User: The target is a nitroreductase from Selenomonadaceae.

Target sequence: MNNLLRNVLTRRSIHSFDTRQIKDEELTEILESGKLISTAVKNQPWHFTVIQNKSVLSKINAKNSEAFLAYGHDLFKDRQSEEPFNFLKNAPTLLIISGKNDIKYAQDAANTVFGSMMLAAEKFGIGSCWTHSLKILFDSQEGKEIVDEISLPPLYTPLCAGVFGYKEAISSPGAVCLNDDIVHIIR

Starting minibinder: SMRKYIKSIVKEIQRRLEKEVKIIDAIEDEKLKELYTELVIDNLADFLYDMVLLPLGEDINPMEYVD

Backbone model:
């Protein structure tokens, strides 16, 4: 357990994306990977919102930064910069997975669906990361406009979100060196 | 305070890891276990980044806030 915590806390972030948009056929394969997993949660058809418009992405990032500053109130009062936090990490594609908000385990299932898409993206050299801060936006007054604009089906709410983009060359850390202490086999 | 906030985020990561370890330990397929473990690490590292490193400073050492 302590070794997993150390791995999380010391993991070097690879949140630097090429500005080029991913290809439509690559996006399609990423989405199909997520749709394949969706059959595992009966009665919960997922809704996928893909945002690739640079102006819309910038608006979402600005509103998310605003919501995060409000969430942190006194913690951020000394911040001198008025530029938004870069929560989308300049990635050219944002994907939002939504589902019905009354289904147990919907959050865990949505994360699994996104994880499948992350794996599918790797074969094209497309990196990805969750954008956990967007939950603050979606739960906030500032986020109501955004949620309304993406026209979700009735009773649907955003469950998780993340970004995709081509990895910058060599700026990514190498292969993760997993610690042997993260495995315990009880036979 | 900033210290208290960061500590609360680290504690939340610890709490989520305790749940995930039970799932990881139940996976019998070794390749699936490795893949799932990497996704858990990535998910929580991205959470730490969004909630602490990005808004407060990338030079923060989260290890200093573990009990």
């Amino acid at each position: 357990m302590n070794n997993l915590l150390r791995n999380v806390l010391t993991r070097r972030s690879i949140h630097s994306f090429d500005t080029r948009q991913i290809k439509d056929e690559e996006l399609t394969e990423i989405l199909e990977s997520g749709k394949l997993i969706s059959t595992a949660v009966k009665n919960q058809p997922w809704h996928f919102t893909v945002i690739q418009n640079k102006s819309v992405l910038s608006k979402i990032n600005a509103k998310n930064s605003e919501a995060f500053l409000a969430y942190g109130h006194d913690l951020f009062k000394d911040r001198q910069s008025e530029e938004p936090f870069n929560f989308l990490k300049n990635a050219p594609t944002l994907l939002i997975i939504s589902g019905k908000n009354d289904i147990k385990y919907a959050q865990d299932a949505a994360n699994t669906v996104f994880g499948s898409m992350m794996l599918a993206a790797e074969k094209f050299g497309i990196g990805s990361c969750w954008t956990h801060s967007l939950k603050i936006l979606f739960d906030s007054q500032e986020g109501k406009e955004i949620v309304d604009e993406i026209s979700l089906p009735p009773l649907y709410t955003p469950l998780c979100a993340g970004v995709f983009g081509y990895k910058e060359a060599i700026s990514s850390p190498g292969a993760v060196c997993l610690n042997d202490d993260i495995v315990h086999i009880i036979r | 305070s900033m210290r208290k906030y960061i500590k609360s985020i680290v504690k939340e990561i610890q709490r989520r890891l305790e749940k995930e370890v039970k799932i990881i330990d139940a996976i019998e397929d070794e390749k699936l276990k490795e893949l799932y473990t990497e996704l858990v690490i990535d998910n929580l590292a991205d959470f730490l980044y969004d909630m602490v490193l990005l808004p407060l400073g990338e030079d923060i050492n989260p290890m200093e806030y573990v009990d």

All structures and outcomes here are computed, with no experiment behind them. What does I60L do in the first step?

Reply: The binder's loop residue Ile60 has no steady target contact. With leucine, predicted affinity is lower and no reliable pose emerges. The contacts don't explain why.

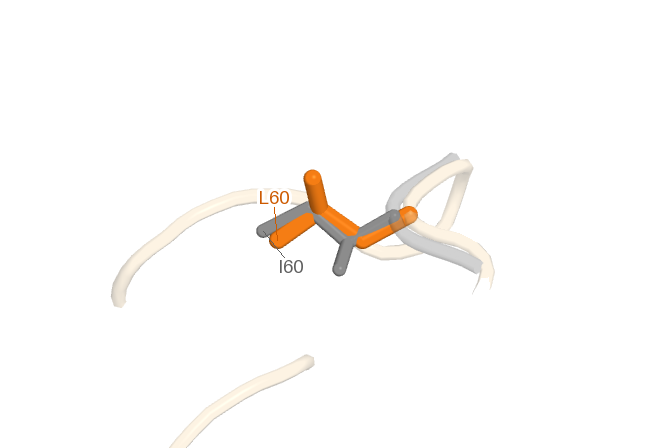
I60L on the parent's pose, old side chain gray and new orange, with no target residues (blue in other close-ups) near enough to draw. Here and below, any dashes link polar atoms that lie close in one sampled model; the description keeps to bonds found in a majority of the models.

User: What about D42E with L54F?

Reply: On binder helix 2, Asp42 forms a salt bridge with target Arg11, and Leu54 rests against target Asn86 and Phe87. Predicted affinity is essentially unchanged, so the parent stays. Glu42 keeps the bridge and reaches target Trp130, while Phe54 adds target Phe85. Two hydrogen bonds lost elsewhere may offset these gains.

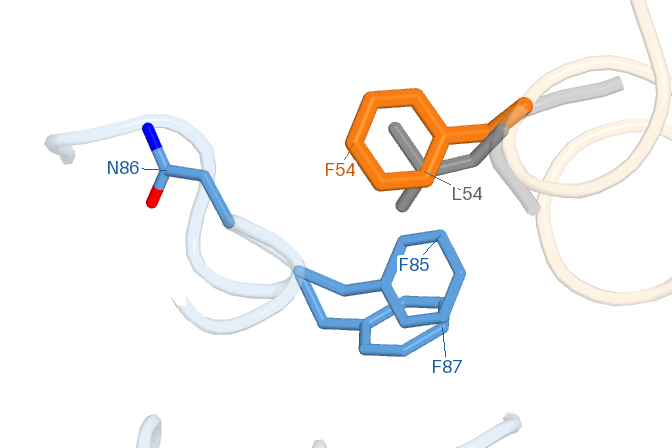
L54F with target Phe85, Asn86 and Phe87.

User: And Y5R with L17R?

Reply: Both sit on helix 1, Tyr5 touching target Leu75, and Leu17 target Leu4, Leu5 and Val8. The pair underperforms in silico, with no dependable pose. These greasy surfaces probably suit charged side chains poorly.

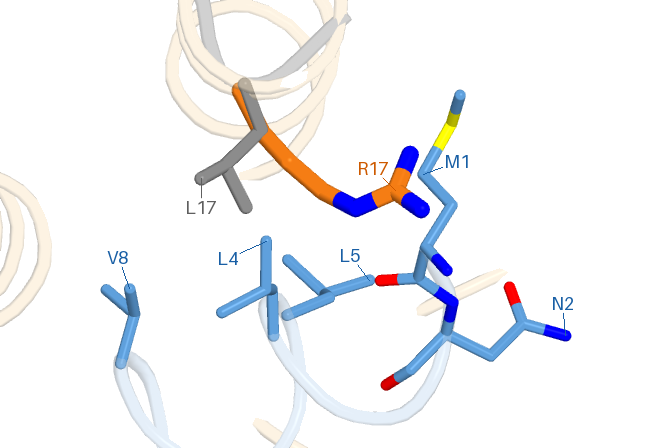
L17R on the parent's pose, near target Leu4, Leu5 and Val8.

User: How does V21E fare?

Reply: Val21, on helix 1, only grazes target Leu4. Predicted affinity is much higher, and this becomes the parent. Glu21 lies against Leu4 and hydrogen-bonds to target Asn2. Its length likely lets it serve both a nonpolar and a polar neighbor.

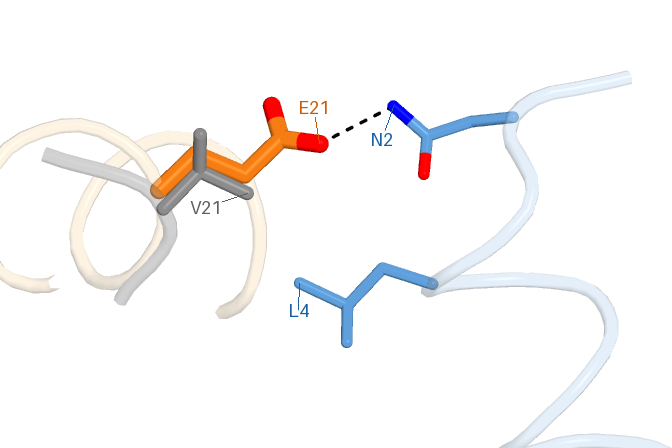
V21E with target Asn2 and Leu4.

User: What does P55K do?

Reply: Pro55, on helix 2, nestles among target Phe68, Phe76 and Phe85. The mutation underperforms badly in silico. Lys55 finds no steady partner and the binder shifts, suggesting that this aromatic cluster prefers a compact nonpolar ring.

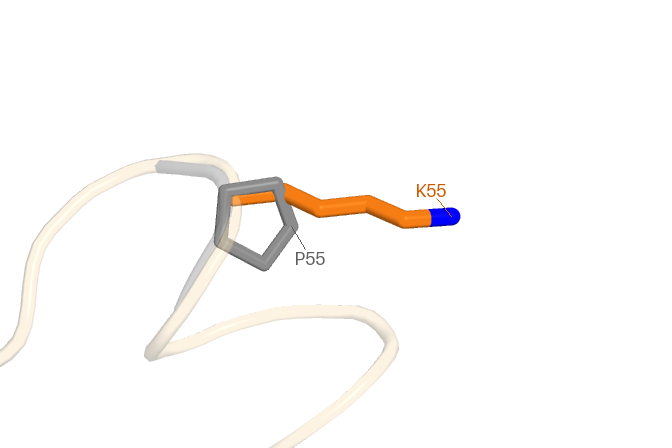
P55K, with the parent laid onto the variant's pose.

User: And A45E with E58A?

Reply: Ala45, on helix 2, sits against target Arg11, while loop residue Glu58 brushes target His15. Predicted affinity is far lower, and the pose is unresolved. Glutamate may be too bulky at 45 despite the nearby positive charge, though either mutation could be responsible.

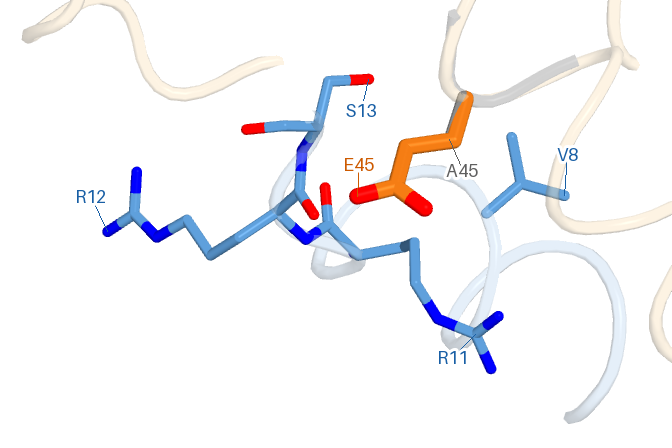
A45E on the parent's pose, near target Val8, Arg11, Arg12 and Ser13.

User: What about L17P with D50A?

Reply: Leu17 covers the target's Leu4, Leu5 and Val8. Asp50, on helix 2, pairs with target Lys89 and hydrogen-bonds to the target backbone at His132. This variant heavily underperforms in silico and has no reliable pose. Proline probably disrupts helix 1, and alanine can make neither polar link.

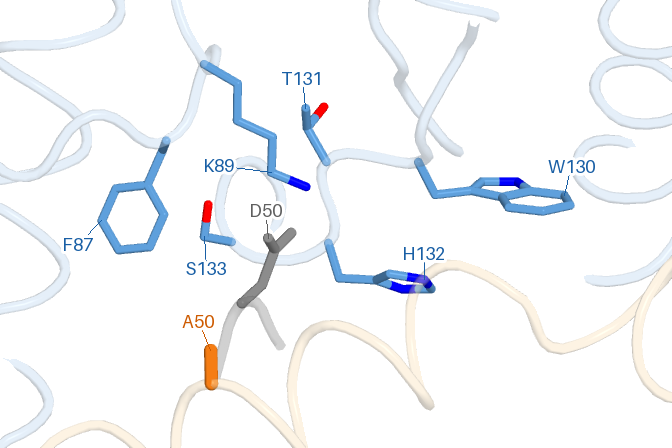
D50A on the parent's pose, near target Lys89, His132 and Ser133.

User: How does M51S do?

Reply: Met51, on helix 2, contacts target Phe68, Tyr71 and Ile136. With serine, predicted affinity is much lower. Ser51 has no lasting contact and the pose moves, likely because a short polar group cannot fill this hydrophobic site.

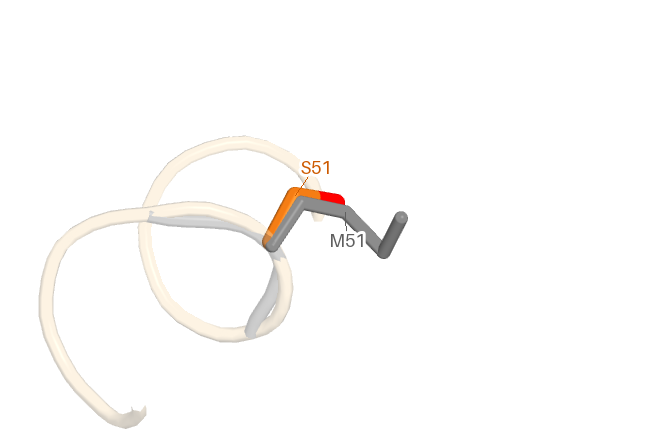
M51S, with the parent laid onto the variant's pose.

User: And M63D with V66L?

Reply: In the binder's tail, Met63 touches target Met1 and Leu9, and Val66 target Met1 and Leu5. Together the mutations underperform by a wide margin in silico. Asp63 forms a salt bridge with target Arg6, and Leu66 meets Leu5 and Arg6, but the binder shifts and Glu21 loses its hydrogen bond. The new bridge apparently cannot compensate.

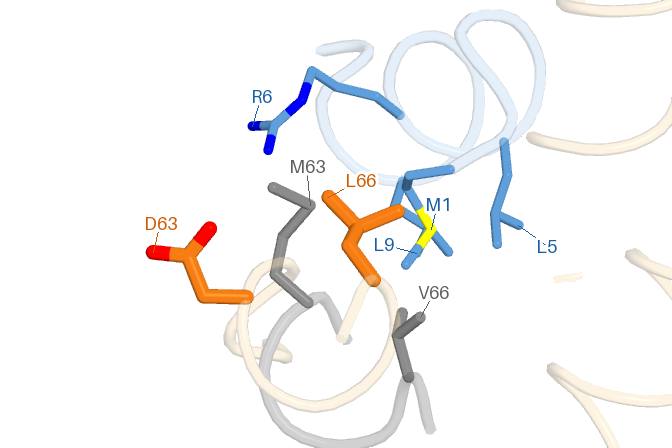
M63D and V66L with target Met1, Leu5, Arg6 and Leu9.

User: What happens with L39W?

Reply: Leu39, on helix 2, lies over target Gly115. Tryptophan gives lower predicted affinity, even though it also reaches target Thr112 and Ser116. The large ring may crowd this surface.

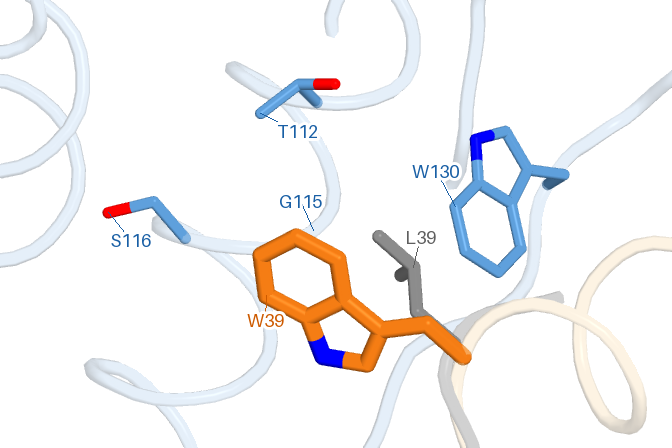
L39W with target Thr112, Gly115, Ser116 and Trp130.

User: What about D46N with L54E?

Reply: Asp46, on helix 2, contacts target Cys129 and Trp130, hydrogen-bonding to the latter's backbone and to target Ser13. Leu54 touches target Phe85 and Phe87. Predicted affinity is far lower. In a shifted pose, Asn46 merely skims target Ile14 and Asn86, and Glu54 has no steady partner. Asparagine may accept those hydrogen bonds less well, and glutamate likely suits the aromatic rings poorly.

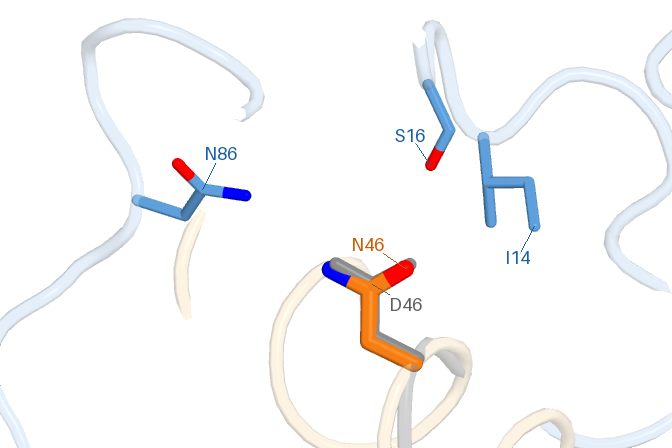
D46N with target Ile14, Ser16 and Asn86.

User: And D46S with P55A?

Reply: Asp46 holds those same hydrogen bonds, and Pro55 sits among the target's three phenylalanines. The pair strongly underperforms in silico. The binder moves, leaving Ser46 faintly touching target His15 and Ala55 without steady contact. Both may be too small, though their effects cannot be separated.

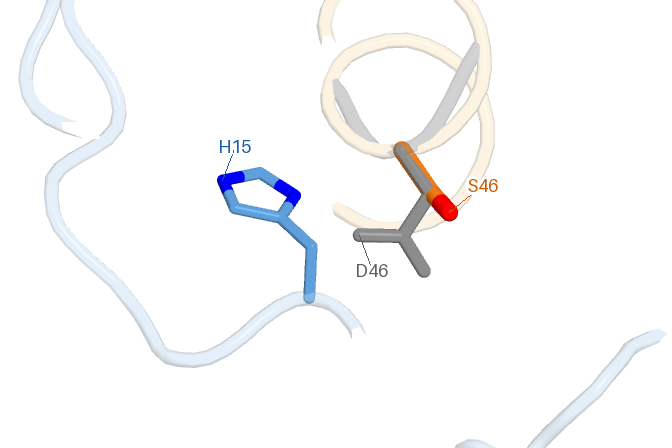
D46S with target His15.

User: How do Y5E and A45K fare?

Reply: Tyr5 leans on target Leu75, and Ala45 on target Arg11. Here predicted affinity is much lower. The binder docks differently, with Glu5 making no steady contact and Lys45 hydrogen-bonding to target Asn7 while touching Val8 and Arg11. Lost aromatic packing or a long cation beside Arg11 could be the cause.

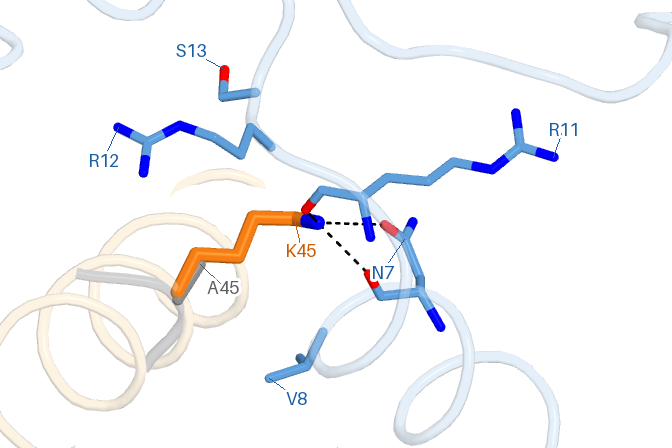
A45K with target Asn7, Val8 and Arg11.

User: What about E34K with A45S?

Reply: Glu34, on helix 2, has no steady target contact, and Ala45 abuts target Arg11. The pair outperforms in silico and becomes the parent. Lys34 still has no partner, Ser45 stays against Arg11, and binder Tyr5 gains target Tyr71. Serine seems small enough to fit, but the contacts don't reveal which mutation helps.

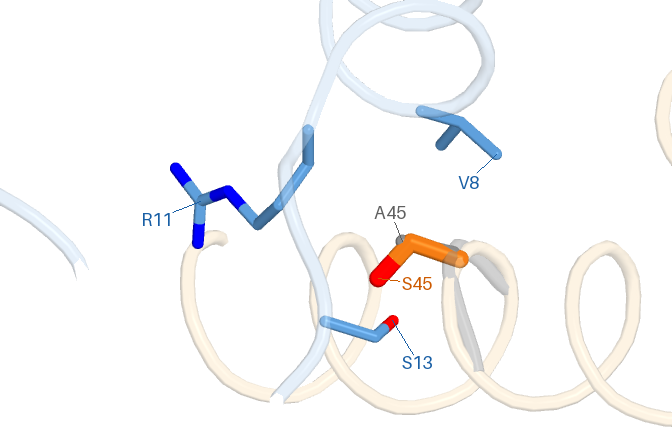
A45S with target Val8, Arg11 and Ser13.

User: And E21R with S45G?

Reply: Glu21 engages target Asn2 and Leu4, while Ser45 rests on target Arg11. Predicted affinity ends up far lower. Arg21 loses both contacts, Gly45 only grazes the target, and binder Glu38 loses its salt bridge to Arg11. Losing the Asn2 bond probably matters, and glycine may also loosen the helix.

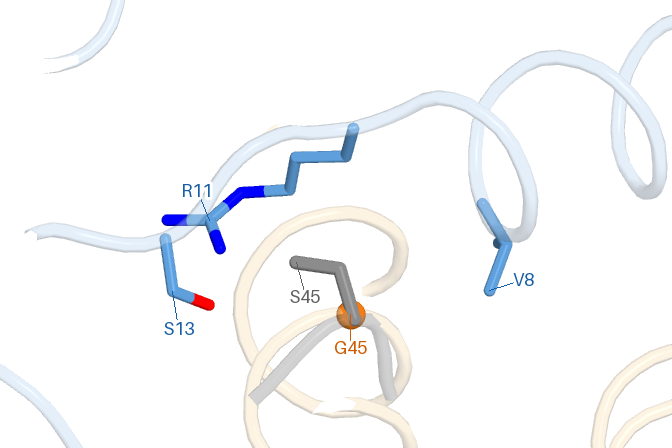
S45G with target Val8, Arg11 and Ser13.

User: What does V66E do?

Reply: Val66 sits against target Met1 and Leu5. Glutamate greatly underperforms in silico. It keeps both contacts, but binder Asp50 loses its salt bridge to target Lys89. Placing a charge on a nonpolar patch is the likely cost.

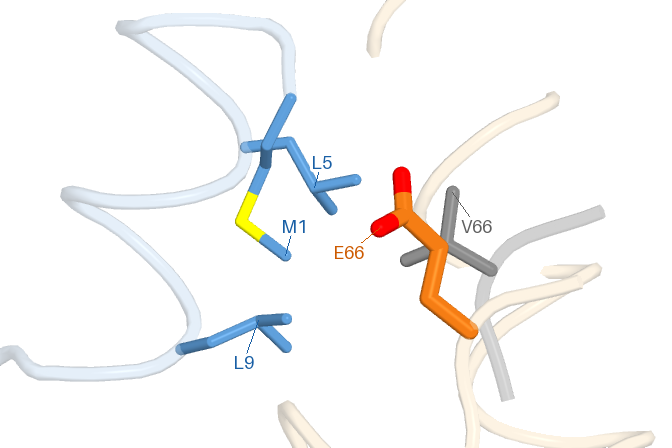
V66E with target Met1, Leu5 and Leu9.

User: Which design is best overall, and what does this target want?

Reply: The best carries V21E, E34K and A45S, with a confidently modelled interface and much higher predicted affinity than the start.

Final sequence: SMRKYIKSIVKEIQRRLEKEEKIIDAIEDEKLKKLYTELVIDNLSDFLYDMVLLPLGEDINPMEYVD

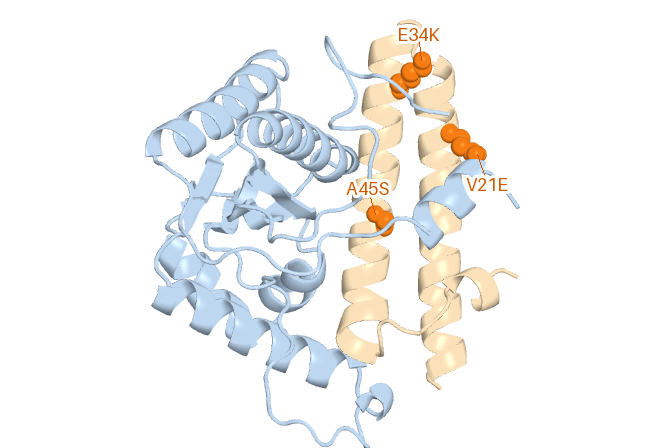
The final complex, target pale blue and binder pale orange, with mutated side chains as orange spheres.

The predictions favor nonpolar binder residues on two target patches: Leu17, Ile41, Met63 and Val66 along the N-terminal stretch from Met1 to Leu9, and Met51, Pro55 and leucine or phenylalanine at 54 against the aromatic residues around Phe68 and Phe85. Binder Tyr5 covers target Tyr71 and Leu75.

They also favor well-placed acids on the binder: Glu21 at target Asn2, Glu38 and Asp42 at Arg11, Asp46 at Ser13 and the Trp130 backbone, and Asp50 at Lys89. Binder position 45 appears to need a small side chain, serine or alanine, though it only changes alongside other mutations.

The predictions argue against charged or short polar groups on the hydrophobic patches, tryptophan at binder position 39, and replacing Ile60 with leucine.